# Mutating a minibinder against a Cytophagales 8-oxo-dGTP diphosphatase

Our target, an 8-oxo-dGTP diphosphatase from Cytophagales: MIETLFPVKLVVRVPCAVIEHNGKVLAAQRSKALSFPLKWEFPGGKQEENETDEETLFREIREELDVEIEILHKLPVTPKDQGWREIILVPFVCNLKTYKITLTEHEQILWLEPDTLSDLDWTEADLGVIQNYYAYREAQK

Our starting design, a 67-residue minibinder: QRLFTPEEEIKQLAAYFGKLGLKPKATEKGREAFREKAKKVAEEKKDKYDLPLDDEEIDKIFDLLAN

Let's begin with the site. The binder's first four residues form a loop that reaches into a charged pocket, where binder Arg2 meets target Glu41 and Asp126. Next comes helix 1, whose Glu9 pairs with target Arg85. Target Trp84 lies against Leu13 and Tyr16 of that helix, and against Leu51 from a later binder loop.

All the structures and outcomes here are computed rather than measured, so real binding may differ.

## 1. E9F/L13M

We start in helix 1 with E9F/L13M, and predicted affinity falls. Glu9 normally forms a salt bridge with target Arg85 and a hydrogen bond with target Ser35, while Leu13 touches target Trp84. The mutant cannot be placed reliably. Losing the charge is a plausible cause, but we cannot separate the two mutations. We keep the starting design.

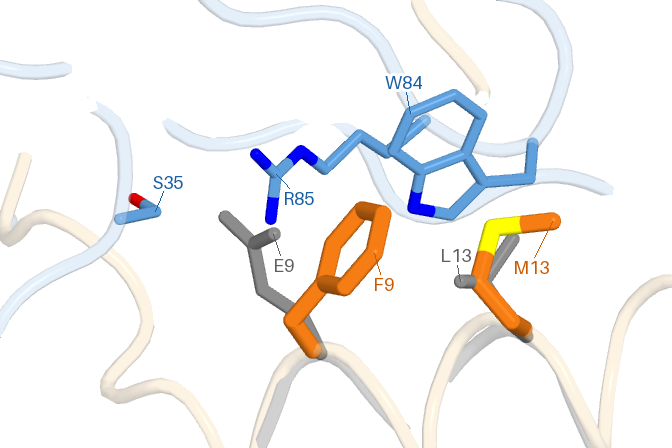
E9F/L13M laid onto the earlier pose, with old side chains gray, new ones orange, and target Ser35, Trp84 and Arg85 blue. Throughout, dashed lines are the polar contacts of just the one model drawn; the discussion ignores those that don't recur across predictions.

## 2. E57A

With E57A, in helix 3, predicted binding is improved. Neither side chain makes lasting contact with the target. Hydrogen bonds appear from binder Gln12 to target Trp84 and from binder Tyr49 to target Asp81, but nothing at position 57 directly explains the gain. We carry E57A forward.

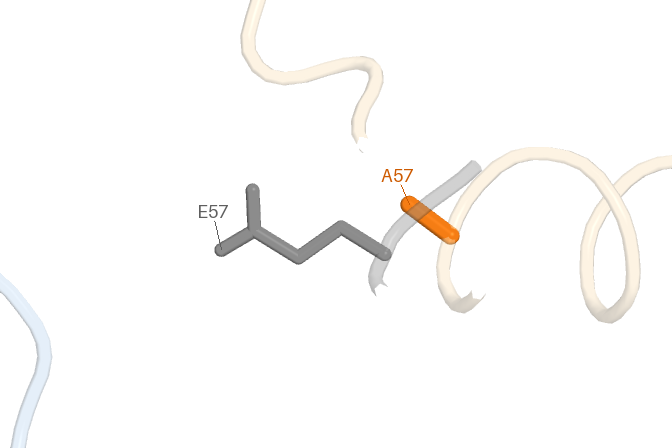
E57A, with no target residue near enough to draw.

## 3. F4I

F4I, in the opening loop, brings a large predicted loss. Phe4 rests against target Val12, Lys46 and Arg85, whereas the mutant has no dependable pose. Isoleucine is still hydrophobic, but it branches next to the backbone, which may fit poorly here.

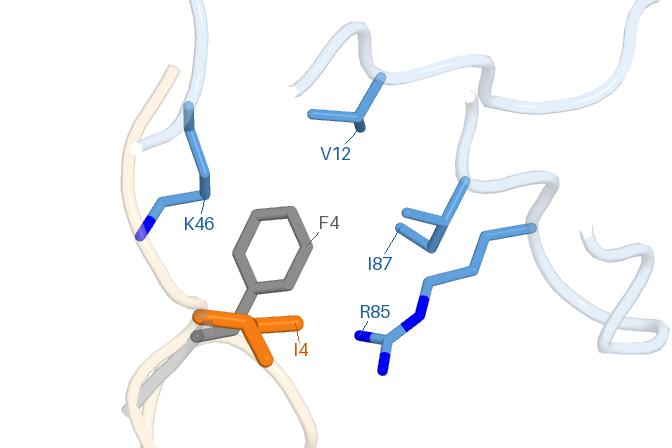
F4I laid onto the earlier pose, beside target Val12, Lys46, Arg85 and Ile87.

## 4. L3Q

Next door, L3Q is predicted to be tolerated, with little change. Leucine lies against target Arg30; glutamine hydrogen-bonds to it and to target Ser35, and preserves the backbone bond to target Lys46. The new bonds may only repay the cost of taking an amide out of water. We keep Leu3.

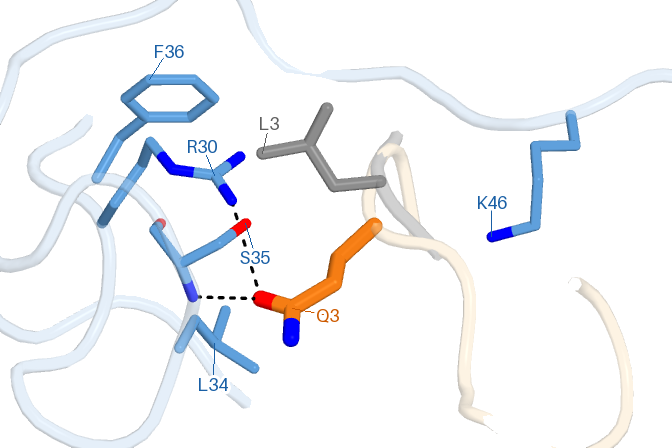
L3Q among target Arg30, Leu34, Ser35, Phe36 and Lys46.

## 5. Y16F

Y16F removes a hydroxyl from helix 1, and the modelled interaction gets stronger. The ring stays against target Trp84 and now reaches target Pro7, suggesting that this nonpolar patch suits a plain aromatic ring. Binder Asp50 also gains a backbone hydrogen bond with target Gln82. Y16F joins the best design so far.

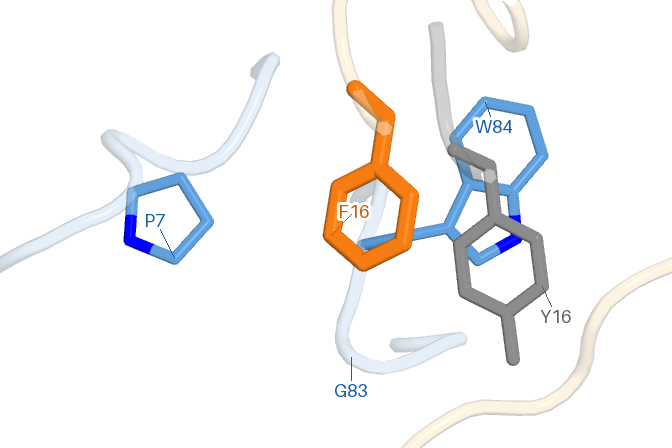
Y16F beside target Pro7, Gly83 and Trp84.

## 6. Q1K/E8D

With Q1K/E8D, predicted binding is reduced. The terminal Lys1 forms a salt bridge with target Glu105, and Asp8, in helix 1, pairs with target Lys46. However, residue 1 loses its backbone bonds to that lysine, and binder Arg2 loses its bridge to target Glu41. The new charge pairs apparently fail to compensate.

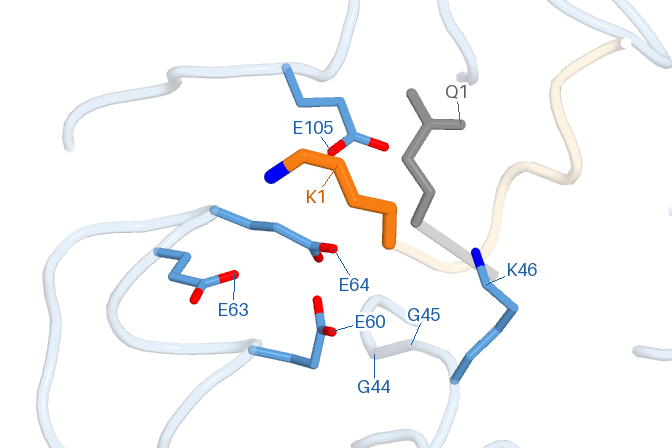
Q1K near target Lys46, Glu60, Glu64 and Glu105.

## 7. R2Y/E8D

R2Y/E8D is predicted to be damaging. Arg2 bridges target Glu41 and Asp126; neutral tyrosine instead lies against target Ser35 and Phe36, and the binder shifts. Residue 8 only grazes target Lys46 either way, so the missing arginine is the likelier cause, though this pair cannot prove it.

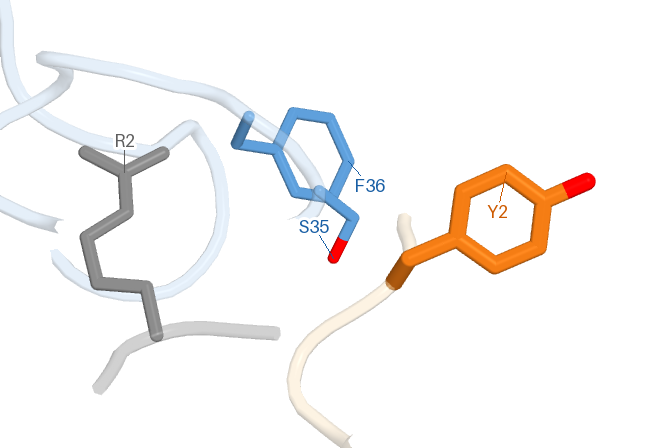
R2Y beside target Ser35 and Phe36, with the old binder laid onto the new pose.

## 8. D50Y

For D50Y, in the later loop, predicted affinity falls sharply. Tyrosine adds contact with target Phe36 and Trp84, but the backbone bond from Asp50 to target Gln82 disappears. Binder Tyr49, Leu51 and Pro52 all lose touch with that tryptophan, so the bulky ring probably disturbs the whole loop.

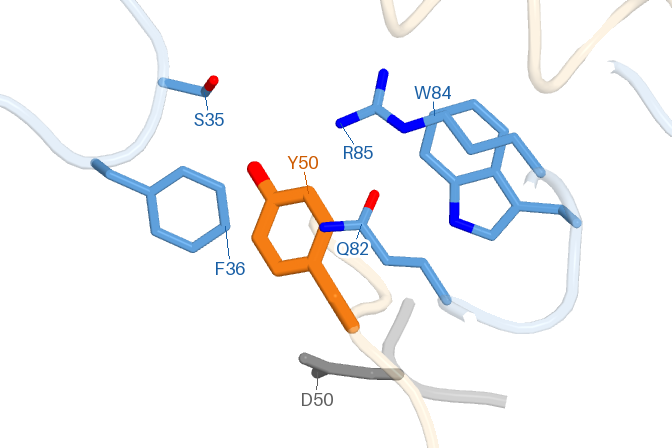
D50Y near target Phe36, Gln82 and Trp84, with the old binder laid onto the new pose.

## 9. Q1N/Q12D

Under Q1N/Q12D, the modelled interaction gets weaker. In helix 1, Asp12 replaces a hydrogen bond to target Arg85 with salt bridges to target Lys46 and Arg85. But the shorter Asn1 loses contact with target Leu34 and backbone bonds to target Lys46 and Glu64. Again, a loosened terminus may outweigh added charge pairs.

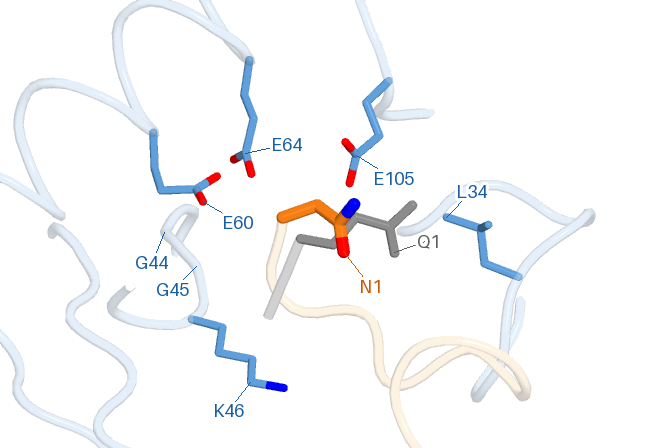
Q1N near target Leu34, Lys46, Glu60, Glu64 and Glu105.

## 10. R2V/K19I

R2V/K19I is predicted to be severely damaging. No trustworthy pose emerges. Valine has neither the reach nor the charge to bridge target Glu41 and Asp126 as Arg2 does. Replacing Lys19, which touches target Pro7 from helix 1, may also contribute.

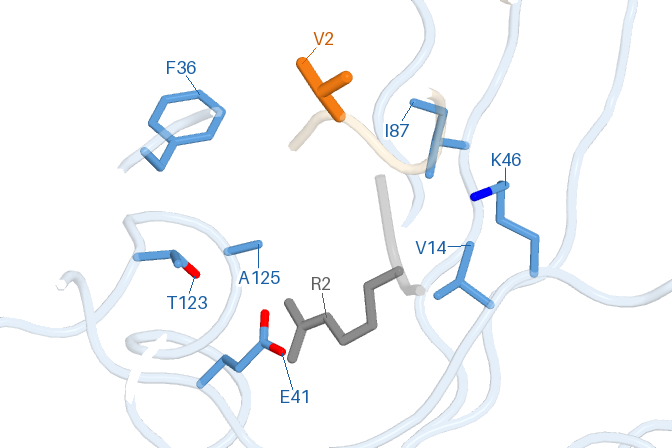
R2V laid onto the earlier pose, near target Val14, Phe36 and Glu41.

## 11. L13Q/V41I

With L13Q/V41I, predicted affinity rises. Gln13 lies against target Trp84 as leucine does, and position 41, in helix 2, has no lasting target contact before or after. Elsewhere, binder Glu8 gains a salt bridge to target Lys46, and binder Phe16 reaches target Val8 and Leu10. Helix 1 may be settling more favorably, but we cannot credit either mutation alone. Both go forward.

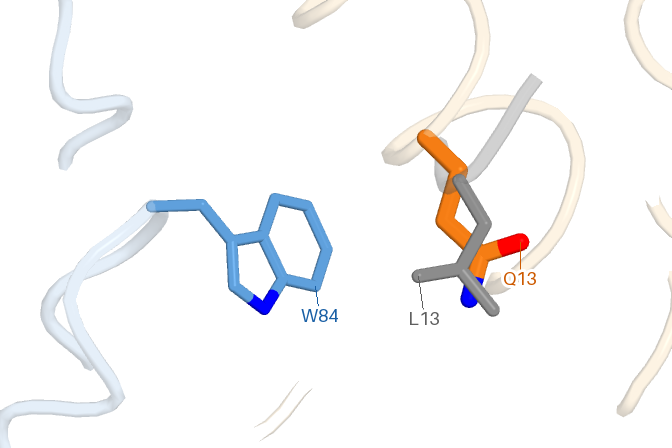
L13Q beside target Trp84.

## 12. L51F

L51F, in the later loop, greatly reduces predicted binding. Leu51 nestles against target Trp84, while the mutant cannot be positioned with confidence. We might expect two aromatic rings to pair well, but perhaps there is no room for the larger, stiffer side chain.

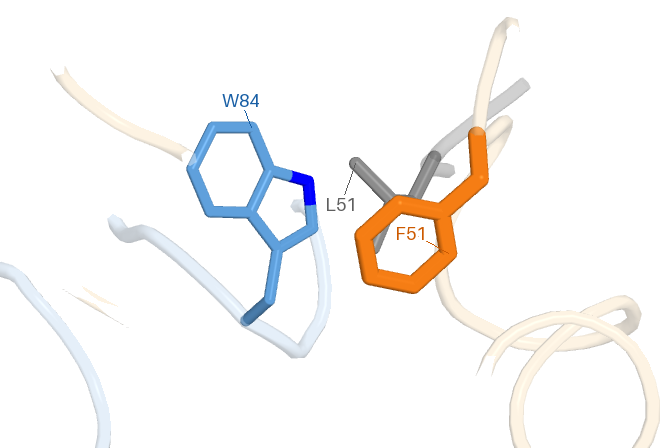
L51F laid onto the earlier pose, beside target Trp84.

## 13. E9V

Back in helix 1, E9V makes the modelled interaction much weaker. The salt bridge to target Arg85 is gone, and valine only brushes that residue and target Trp84. Here position 9 changes alone, which strengthens the case for its charge, although valine is also a poor helix former.

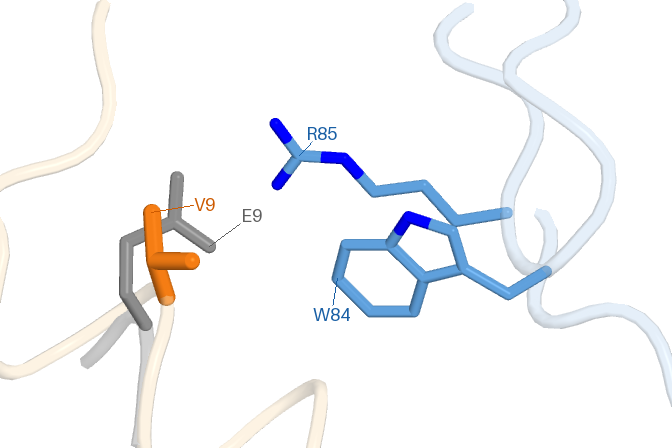
E9V beside target Trp84 and Arg85.

## 14. E9Q/L20F

E9Q/L20F, in the same helix, gives a heavy predicted loss. Gln9 holds target Arg85 with a hydrogen bond in place of the salt bridge. Phe20 loses leucine's contact with target Val8, and binder Phe16 leaves target Val8 and Leu10. The missing charge, the poorer packing or both could be responsible.

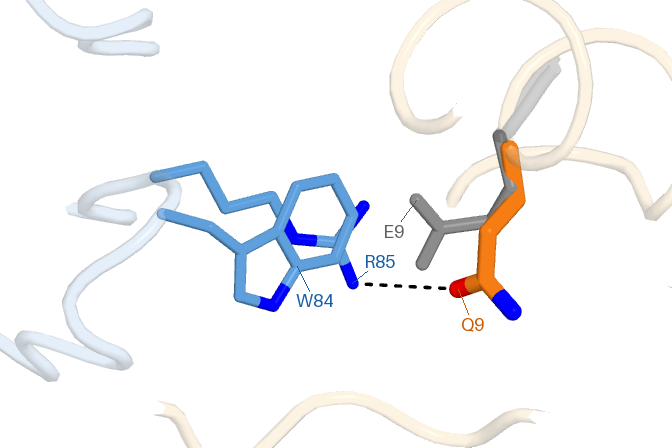
E9Q beside target Trp84 and Arg85.

## 15. Q1Y

At the terminus, Q1Y makes predicted affinity fall steeply. Gln1 fits against target Leu34 and Glu105 while its backbone bonds to target Lys46, Glu60 and Glu64. With tyrosine, the binder's placement becomes uncertain, perhaps because a large ring cannot fit that polar arrangement.

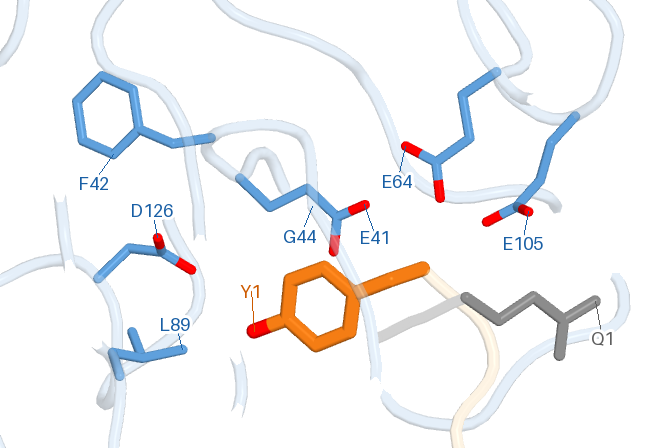
Q1Y near target Glu41, Glu64, Glu105 and Asp126.

## 16. F4L

F4L leaves predicted binding essentially unchanged. Leucine keeps the opening loop's contact with target Lys46 but gives up those of phenylalanine with target Val12 and Arg85. Recall isoleucine here: together, these mutants suggest that the ring is dispensable but the position of branching matters. Phe4 stays.

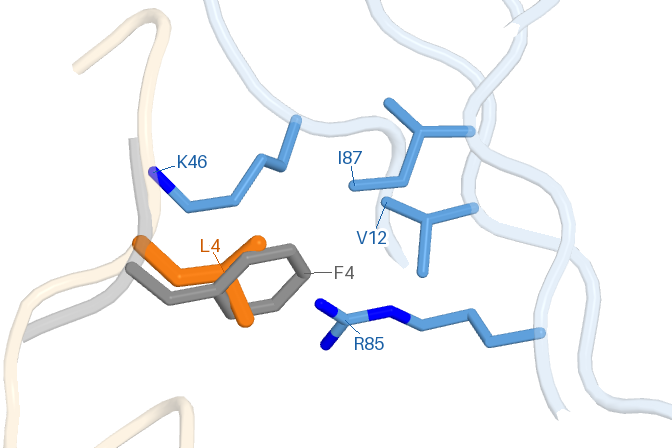
F4L beside target Val12, Lys46, Arg85 and Ile87.

## 17. Q1F

Q1F is predicted to be highly damaging. Residue 1 abandons its polar partners for target Lys80, Ile87 and Ala125. The binder moves, and its Arg2 loses contacts with target Val14, Glu41 and Phe42. Since tyrosine fares similarly, the ring itself seems to be the trouble.

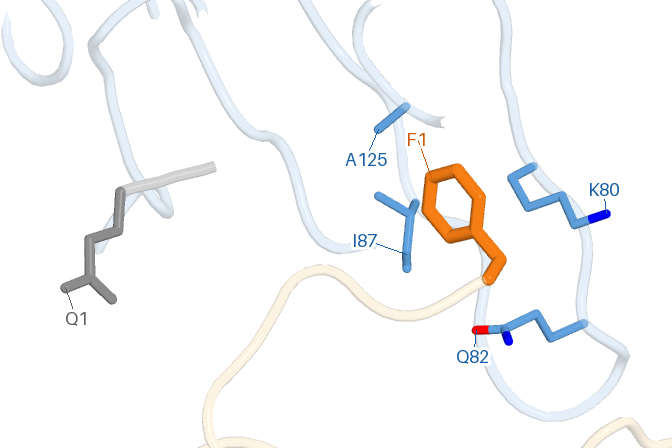
Q1F near target Lys80, Ile87 and Ala125, with the old binder laid onto the new pose.

## 18. Y49T

With Y49T, in the later loop, the modelled interaction gets far weaker. Tyr49 covers target Gly83 and Trp84, and the mutant finds no convincing pose. Threonine is probably too small to span that surface.

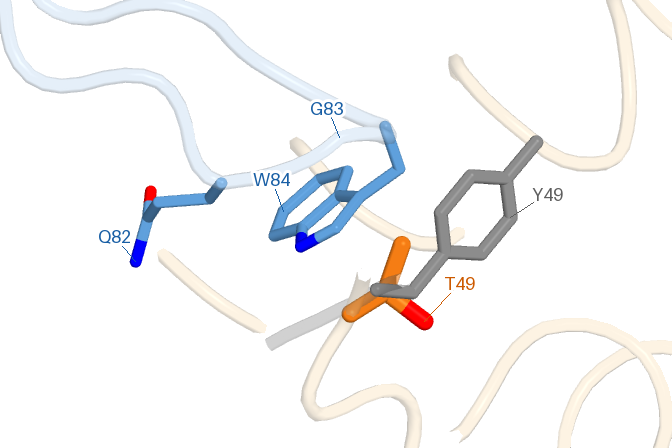
Y49T laid onto the earlier pose, beside target Gln82, Gly83 and Trp84.

## 19. R2F

R2F, in the opening loop, gives a predicted loss. Where arginine pairs with target Glu41 and Asp126, phenylalanine turns to target Phe36. The pose changes, and binder Gln1 loses backbone bonds to target Lys46 and Glu60. Arginine thus appears to hold its neighbor in place as well.

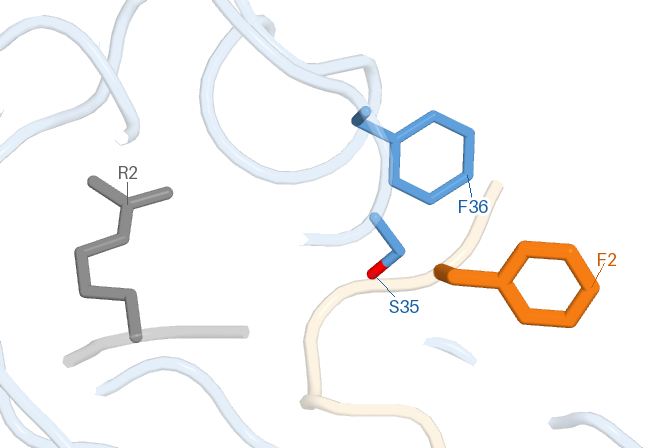
R2F beside target Ser35 and Phe36, with the old binder laid onto the new pose.

## What this target wants

The best design overall is mutant 11, carrying L13Q/Y16F/V41I/E57A. Its predicted binding is greatly improved over the start, and its interface is modelled with confidence.

Its sequence: QRLFTPEEEIKQQAAFFGKLGLKPKATEKGREAFREKAKKIAEEKKDKYDLPLDDEAIDKIFDLLAN

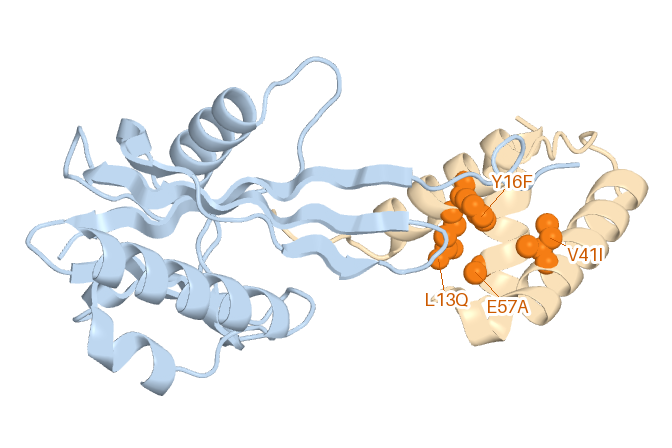
The final complex, with the target pale blue, the binder pale orange and side chains that differ from the start as orange spheres.

So what do the predictions favor? First, a closely fitted terminus. Binder Gln1 presents its backbone to target Lys46, Glu60 and Glu64, and the long, positive Arg2 reaches target Glu41 and Asp126. Binder position 3 accepts leucine or glutamine, and position 4 phenylalanine or leucine.

Second, they favor a helix that begins with acidic contacts and continues with nonpolar ones. Binder Glu9 pairs with target Arg85 and binder Glu8 with target Lys46, while binder Phe16 and Leu20 cover the patch around target Val8.

Third, they favor surrounding target Trp84, with binder Gln12, Gln13 and Phe16 from the helix and aromatic Tyr49 and aliphatic Leu51 from the loop. Between those two, Asp50 bonds to target Gln82.

The predictions argue against rings at binder positions 1, 2, 50 and 51, isoleucine at 4, a small residue at 49, and removing the charge at 2 or 9. They also favor preserving the terminal hydrogen bonds over adding salt bridges at their expense.